The target is a PadR family transcriptional regulator from a Gemmatimonadota bacterium.

Target sequence: MEKVGEFELLVLLAILRQEEEPYANRVREDLEENAGRRVTRGALYRTLDRLAKKGLLEWELEPSSVPERGGHPMRRLLVTEEGVAAASASREVLLRYFEALGPIGPA

Starting minibinder sequence: QSLDEALKHAIDELFKSMRNLAELAEAGDKEGYLKERERFLRLFDMVIELLRERRRRRRRRRRRRRR

The two are predicted to dock like this:
């Protein structure tokens, strides 16, 4: 069973939240806006590469009907079934991560 | 439509729940943390269920439209 760390899980969830634009630039924006994580392009691409090597995501070149550059191919990110399963299996890893952030008890 | 809206909402709530868990843990608020953990697990299960349903629908539609 493949498991992922906290950041990898955030990346998978960010990809899954995109409906029509599951592209790396949208994922970076999403992580900044919704998870408070500023991420360099290099760090994101290295994480995407690791996830792809684990079989947890794929990408496809998409002939562009997308307007910005009038035909430049884009890489559509796709979380595989294994990626969804890994995300599900990793929720307890996240809980242990959060529990370690500080003393859990009366303030 | 309603599936996509439900999924987007559930993932939004999951991100908020993760942020709340981190804050509660850092503050040492054990009671708040345990309560939010139950919410987190419920939200996570909902997200996974919705994702699998959306994947079945998109797989059929995407194959018809692409290529």
């Amino acid at each position: 069973m493949e498991k992922v760390g906290e950041f990898e899980l955030l990346v998978l969830l960010a990809i899954l939240r995109q409906e029509e634009e599951p592209y790396a630039n949208r994922v970076r924006e999403d992580l900044e806006e919704n998870a408070g994580r500023r991420v360099t392009r290099g760090a994101l691409y290295r994480t995407l590469d690791r996830l792809a090597k684990k079989g947890l995501l794929e990408w496809e070149l998409e002939p562009s009907s997308v307007p910005e550059r009038g035909g430049h191919p884009m890489r559509r990110l796709l979380v595989t079934e294994e990626g969804v399963a890994a995300a599900s299996a990793s929720r307890e890893v996240l809980l242990r991560y959060f529990e370690a952030l500080g003393p859990i008890g009366p303030a | 439509q309603s599936l996509d809206e439900a999924l987007k909402h559930a993932i939004d709530e999951l991100f908020k729940s993760m942020r709340n868990l981190a804050e509660l843990a850092e503050a040492g608020d054990k009671e708040g943390y345990l309560k939010e953990r139950e919410r987190f697990l419920r939200l996570f299960d909902m997200v996974i269920e919705l994702l699998r349903e959306r994947r079945r629908r998109r797989r059929r539609r995407r194959r018809r439209r692409r290529r």

Every structure and binding outcome here is a computed prediction, and none has been measured in the laboratory.

## Mutant 1

Please excuse the basic question, but what does A25S/R52H in the starting binder do to affinity for the target?

Prediction: It raises it. In the binder's first helix, A25 rests against target I104. Serine keeps that contact and adds hydrogen bonds to the backbone of target F98 and G102. Position 52, in the second helix, makes no lasting contact as arginine or histidine. The small hydroxyl side chain is the likelier source of the gain, though neither replacement is tested alone. This mutant becomes the running best, the base and comparison for what follows.

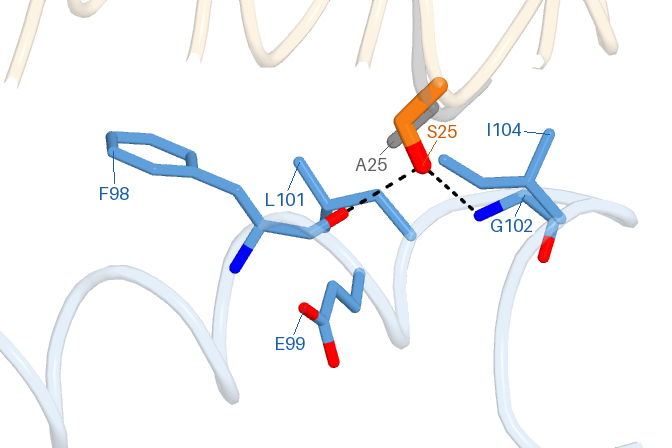
A25S near target F98, E99, L101, G102 and I104, with the old side chain gray, the new one orange and target residues blue. These views use one predicted model apiece and draw its polar contacts as dashes; some don't hold up in repeat predictions, and the text doesn't count them.

## Mutant 2

How would E5D/L51N change the binder's engagement with the target?

Prediction: It leaves engagement about unchanged. Binder position 5 stays off the interface. L51, in the second helix, lies against target L16 and V84, which the polar asparagine only grazes. Binder I48 picks up contact with V84, perhaps compensating. The running best stands.

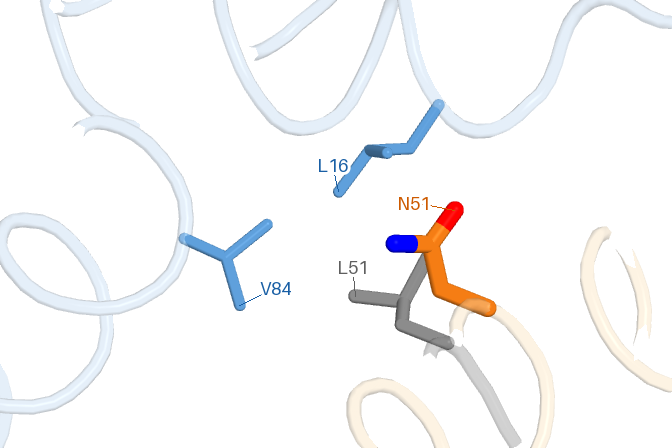
L51N beside target L16 and V84.

## Mutant 3

What does D4K/K30F do to binding?

Prediction: Nothing notable; binding holds steady. Near the binder's N-terminus, D4 sits close to the like-charged target E19, whereas lysine forms a salt bridge with target E20. Binder position 30 touches target I104 as either lysine or phenylalanine. Elsewhere, binder R58 gains a salt bridge to target E19 while binder R37 loses one to target E99, so gains and losses may cancel. Neither replacement is kept.

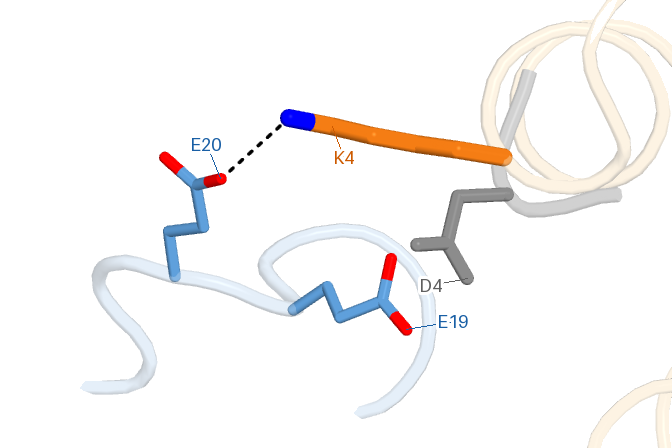
D4K beside target E19 and E20.

## Mutant 4

Does G28V/Y33F/R55N render the binder less effective at binding the target?

Prediction: Yes, less effective. Y33, in the binder's second helix, hydrogen-bonds to the backbone of target L95 and touches target F98, E99 and I104. Phenylalanine lacks the hydroxyl and loses both that bond and the I104 contact. N55 hardly reaches target E81, which arginine lay against. V28 makes firmer contact with target P103 but removes a glycine that may help the binder's loop turn. Any of these could contribute, and all are dropped.

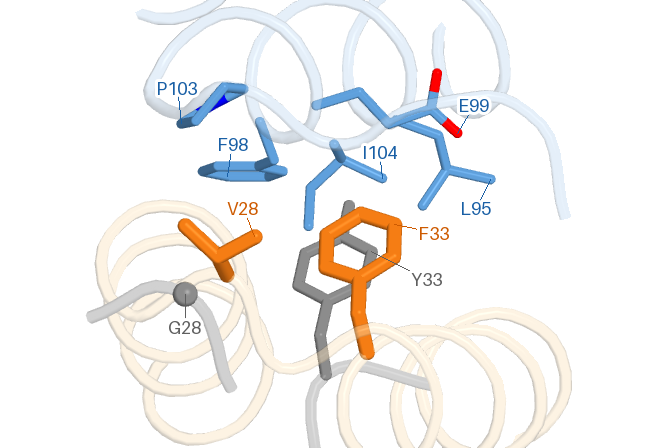
Y33F and G28V with target L95, F98, E99, P103 and I104.

## Mutant 5

For binding to the target, is the F44D/D45T/R54E variant an upgrade or a downgrade?

Prediction: A large downgrade. The complex can no longer be modelled with confidence, so only the old contacts offer clues. In the binder's second helix, F44 nestles among target L9, A87, S88 and R91, D45 forms a salt bridge with R91, and R54 skims target L16. Swapping an enclosed aromatic ring for a charge is plausibly the costliest step, though the lost salt bridge may matter too. The running best is unchanged.

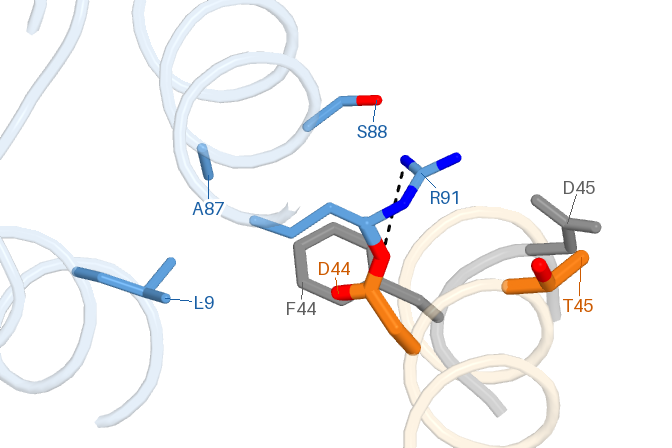
F44D and D45T with target L9, A87, S88 and R91.

## Mutant 6

After L21E/R55M, does the binder bind the target more or less avidly?

Prediction: Far less avidly, it seems. No reliable bound arrangement emerges. Binder L21, in the first helix, had leaned on target F98, and binder R55 on target E81. A carboxylate is a poor substitute for leucine beside an aromatic ring, making L21E the stronger suspect, but the pair is not separated. Both are discarded.

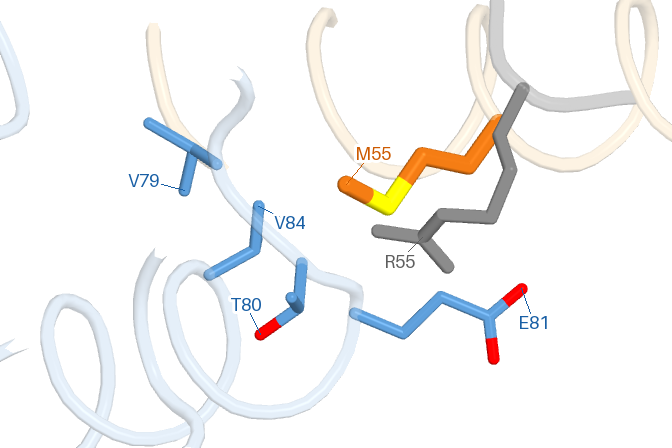
R55M near target V79, T80, E81 and V84.

## Mutant 7

What does R62A do to affinity for the target?

Prediction: It leaves it essentially alone. Position 62 lies in the binder's arginine-rich tail, and neither side chain holds a lasting target contact in this comparison, so there is probably little to lose. The running best retains R62.

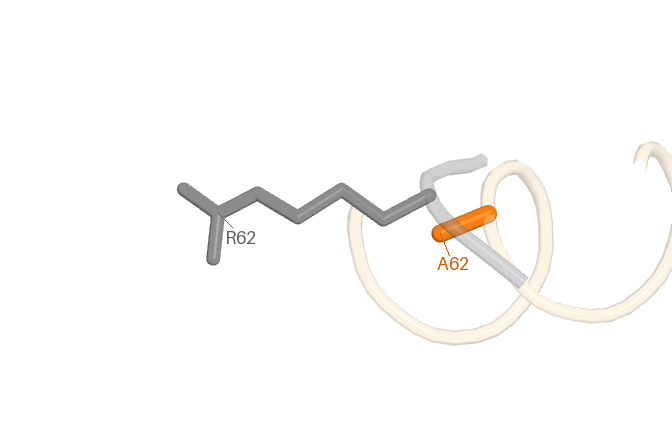
R62A, with no target residue close enough to be drawn.

## Mutant 8

How would E5Q/R55L change the binder's engagement with the target?

Prediction: It strengthens engagement. Binder position 5 remains out of contact. Late in the second helix, R55 touches target E81, while leucine reaches both E81 and V84. A branched hydrophobic side chain should suit that valine, although the share owed to E5Q is unknown. Both replacements enter the running best.

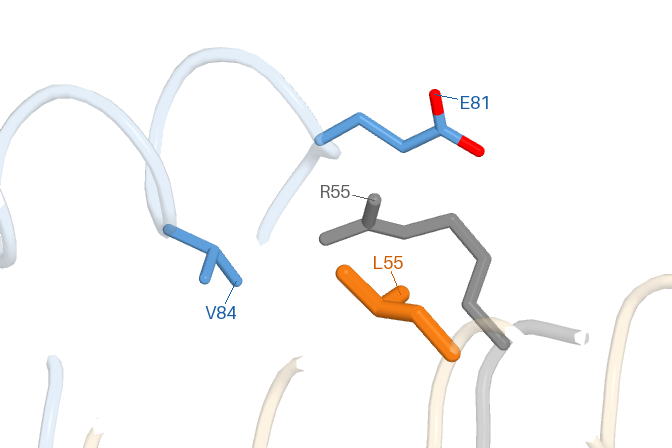
R55L beside target E81 and V84.

## Mutant 9

What does L7N/L21F/D45E do to binding?

Prediction: It weakens binding severely. The mutant has no trustworthy placement on the target. Beforehand, binder L7 brushes target L16, binder L21 meets target F98, and binder D45 pairs with target R91. Asparagine may destabilize the first helix, phenylalanine may crowd F98, and the longer glutamate may misplace its charge. Positions 21 and 45 have each now figured in two heavy losses, but never alone. Nothing is carried forward.

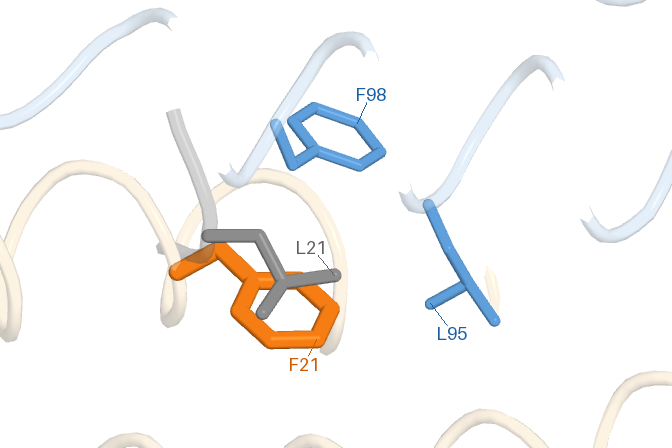
L21F near target L95 and F98.

## Mutant 10

Does H52Y render the binder less effective at binding the target?

Prediction: No, more effective. Histidine in the binder's second helix only just reaches target V84, whereas the larger tyrosine ring settles against it. Binder I48 also gains contact with target A87. This lone replacement earns the credit, probably by covering more hydrophobic surface than histidine does, and Y52 joins the running best.

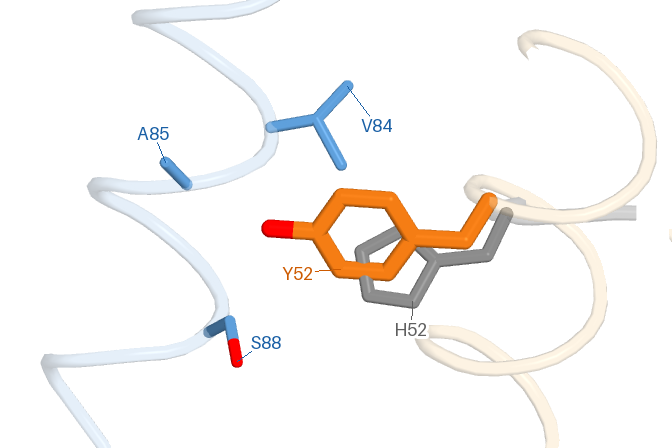
H52Y beside target V84, A85 and S88.

## Mutant 11

For binding to the target, is the E26H variant an upgrade or a downgrade?

Prediction: Neither; a sideways move. At the end of the binder's first helix, E26 rests on target L101. Histidine makes only glancing contact with target L101, G102 and P103, and the salt bridge between binder D12 and target R17 disappears. Neither change seems to matter much here. The running best stays as it is.

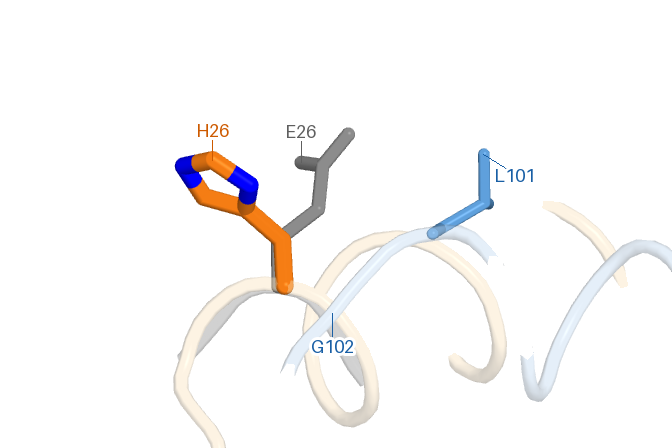
E26H beside target L101 and G102.

## Mutant 12

After D4S/E26K/L41N, does the binder bind the target more or less avidly?

Prediction: More avidly, it seems. Binder S4 hydrogen-bonds to target E19, where aspartate had placed one acid against another. In the second helix, N41 turns leucine's simple contact with target R91 into a hydrogen bond. Binder K26 touches target L101, as glutamate did. Neutral polar partners plausibly suit those two charged target residues, but no single replacement can be credited. All three pass into the running best.

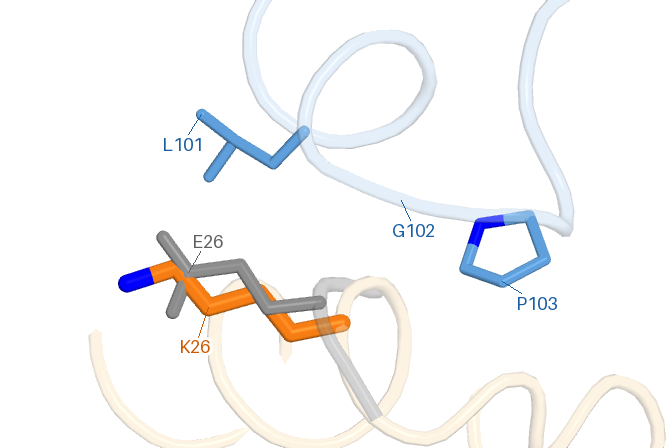
E26K near target L101, G102 and P103.

## Mutant 13

What does I11V/A22I/M46E do to affinity for the target?

Prediction: It reduces it. I11, in the binder's first helix, spans target L13, L16 and R17, and the shorter valine retains only R17. Binder I22 adds target L101 to alanine's contact with target F98, while binder position 46 stays off the interface. Thinner coverage of the two target leucines is a reasonable explanation, though the other replacements could contribute. The mutant is set aside.

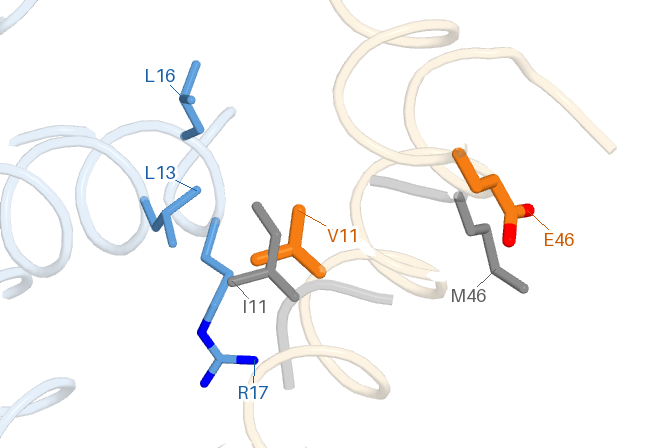
I11V and M46E, with target L13, L16 and R17.

## Mutant 14

How would A22E change the binder's engagement with the target?

Prediction: It leaves engagement much the same. Like isoleucine, glutamate at binder position 22 touches target L101 as well as F98. The site apparently has room for a longer side chain, perhaps with its charge facing solvent, but the added contact brings no clear benefit. A22 stays.

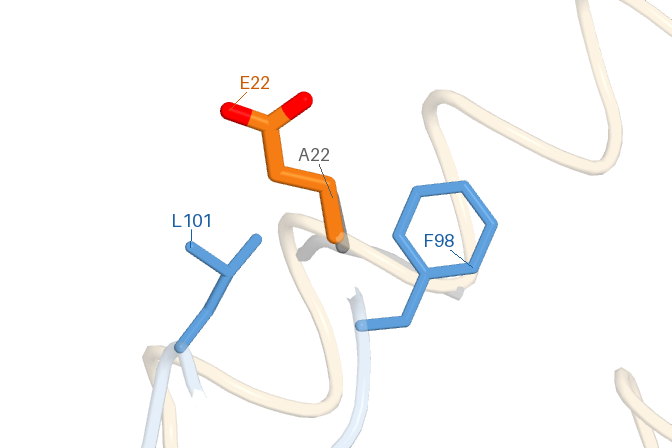
A22E beside target F98 and L101.

## Mutant 15

What does L7P do to binding?

Prediction: It weakens binding greatly. Binder L7 has only a light contact with target L16, and proline has no persistent contact. That loss seems too small to explain the result. Proline cannot donate a backbone hydrogen bond and probably distorts the first helix, which carries the nearby binder residues I11 and F15. Leucine is retained.

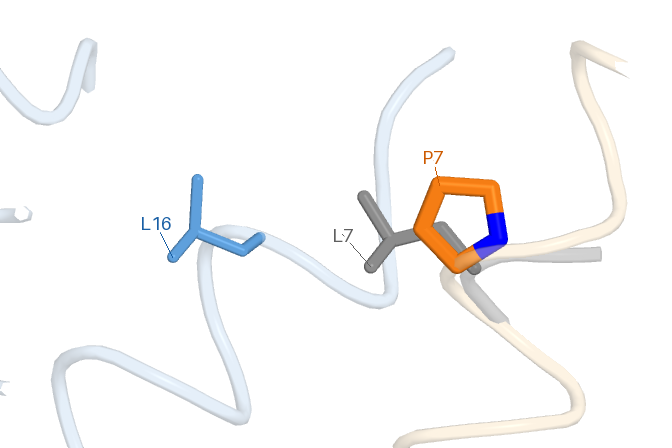
L7P near target L16.

## Mutant 16

Does L7W/R54Y render the binder less effective at binding the target?

Prediction: Yes, less effective. Binder W7 meets target L16 more fully than leucine does. Binder R54 hydrogen-bonds to the L16 backbone and forms a salt bridge with target E19. Tyrosine gives up both, instead touching target L16 and V79 and bonding to the V79 backbone. Arginine's polar links may be worth more, or position 7, where every replacement so far accompanies a loss, may need leucine's shape. Neither is adopted.

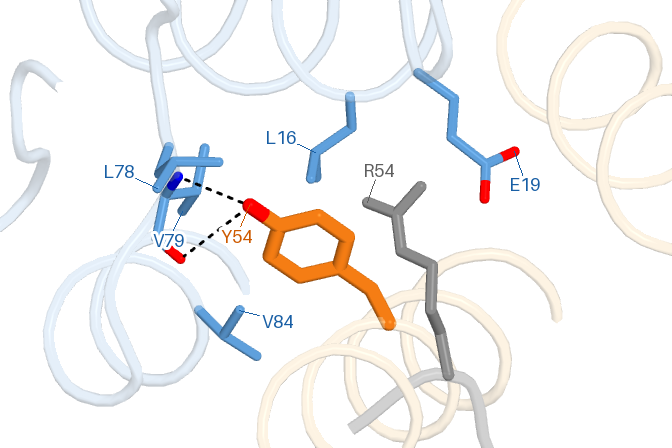
R54Y among target L16, E19, L78, V79 and V84.

## Mutant 17

For binding to the target, is the R58K/R59E variant an upgrade or a downgrade?

Prediction: Neither; it comes out about level. In the binder's tail, K58 loses arginine's faint contacts with target E19 and L78. E59 trades a salt bridge with target E81 for a like-charge pairing. The contacts alone would suggest a loss, so these charges may be too exposed or mobile to count for much. Both arginines remain.

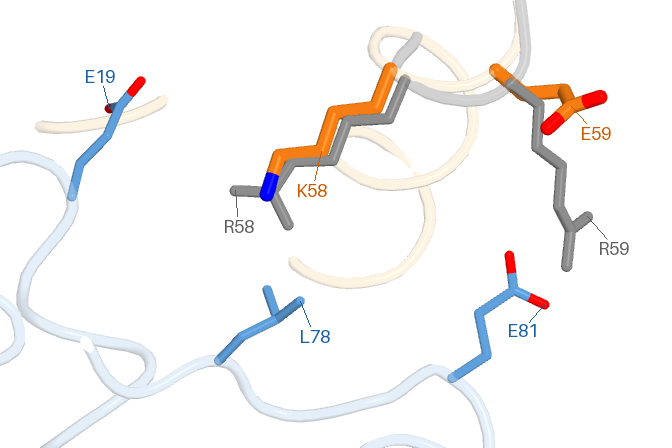
R58K and R59E with target E19, L78 and E81.

## Mutant 18

After K8R/F15Y/R37P, does the binder bind the target more or less avidly?

Prediction: Less avidly, it seems. Binder position 8 stays beside the like-charged target R17. Binder F15 fits among target L10, L13, A14, N34 and A35. Tyrosine keeps most of those contacts and adds hydrogen bonds to target D30 and the backbone of L10 and A14. Binder P37, however, loses arginine's contact with target L95 and salt bridge to target E99, and may kink the second helix. Proline is the likeliest cause, leaving the worth of Y15 unresolved. None of the three is kept.

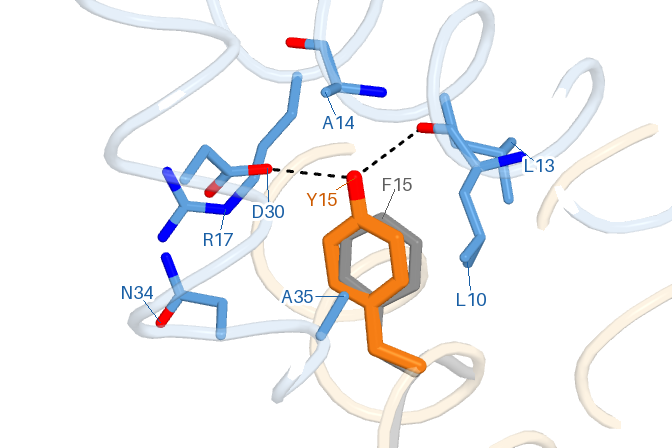
F15Y among target L10, L13, A14, R17, D30, N34 and A35.

## The overall best

Mutant 12 is the overall best, carrying D4S/E5Q/A25S/E26K/L41N/R52Y/R55L relative to the start. It is predicted to bind far better than the starting design, with a confidently modelled interface.

Final sequence: QSLSQALKHAIDELFKSMRNLAELSKAGDKEGYLKERERFNRLFDMVIELLYERLRRRRRRRRRRRR

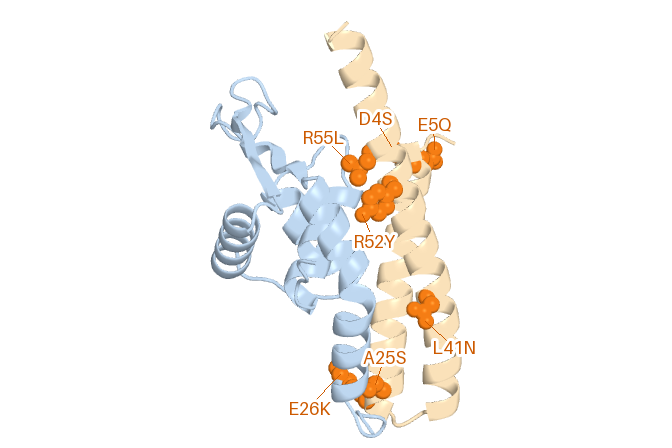
The whole final complex, with the target pale blue, the binder pale orange and side chains that differ from the start as orange spheres.

## What this target wants

The predictions favor two intact helices presenting a hydrophobic face. On the binder's first helix, I11 and F15 cover the patch around target L13, while M18 and L21 meet target F98. On the second, F40 covers target L94 and L95, and F44 lies against target S88 and R91. Aromatic Y52 and aliphatic L55 extend the face over target V84, with tyrosine the only gain shown by a lone replacement.

Around that face, the predictions favor well-placed polar groups. Binder S25 and Y33 bond to the target backbone, binder N41 and D45 engage target R91, binder S4 and R54 engage target E19, and binder R37 pairs with target E99. Binder positions 22 and 26 and the tail arginines tested appear more forgiving.

The clearest thing to avoid is proline in the contacting helices, especially at binder position 7. Judging from combined replacements only, the predictions also disfavor acids at binder positions 21 and 44, shortening I11, removing the Y33 hydroxyl, and replacing L7, L21, D45 or R54.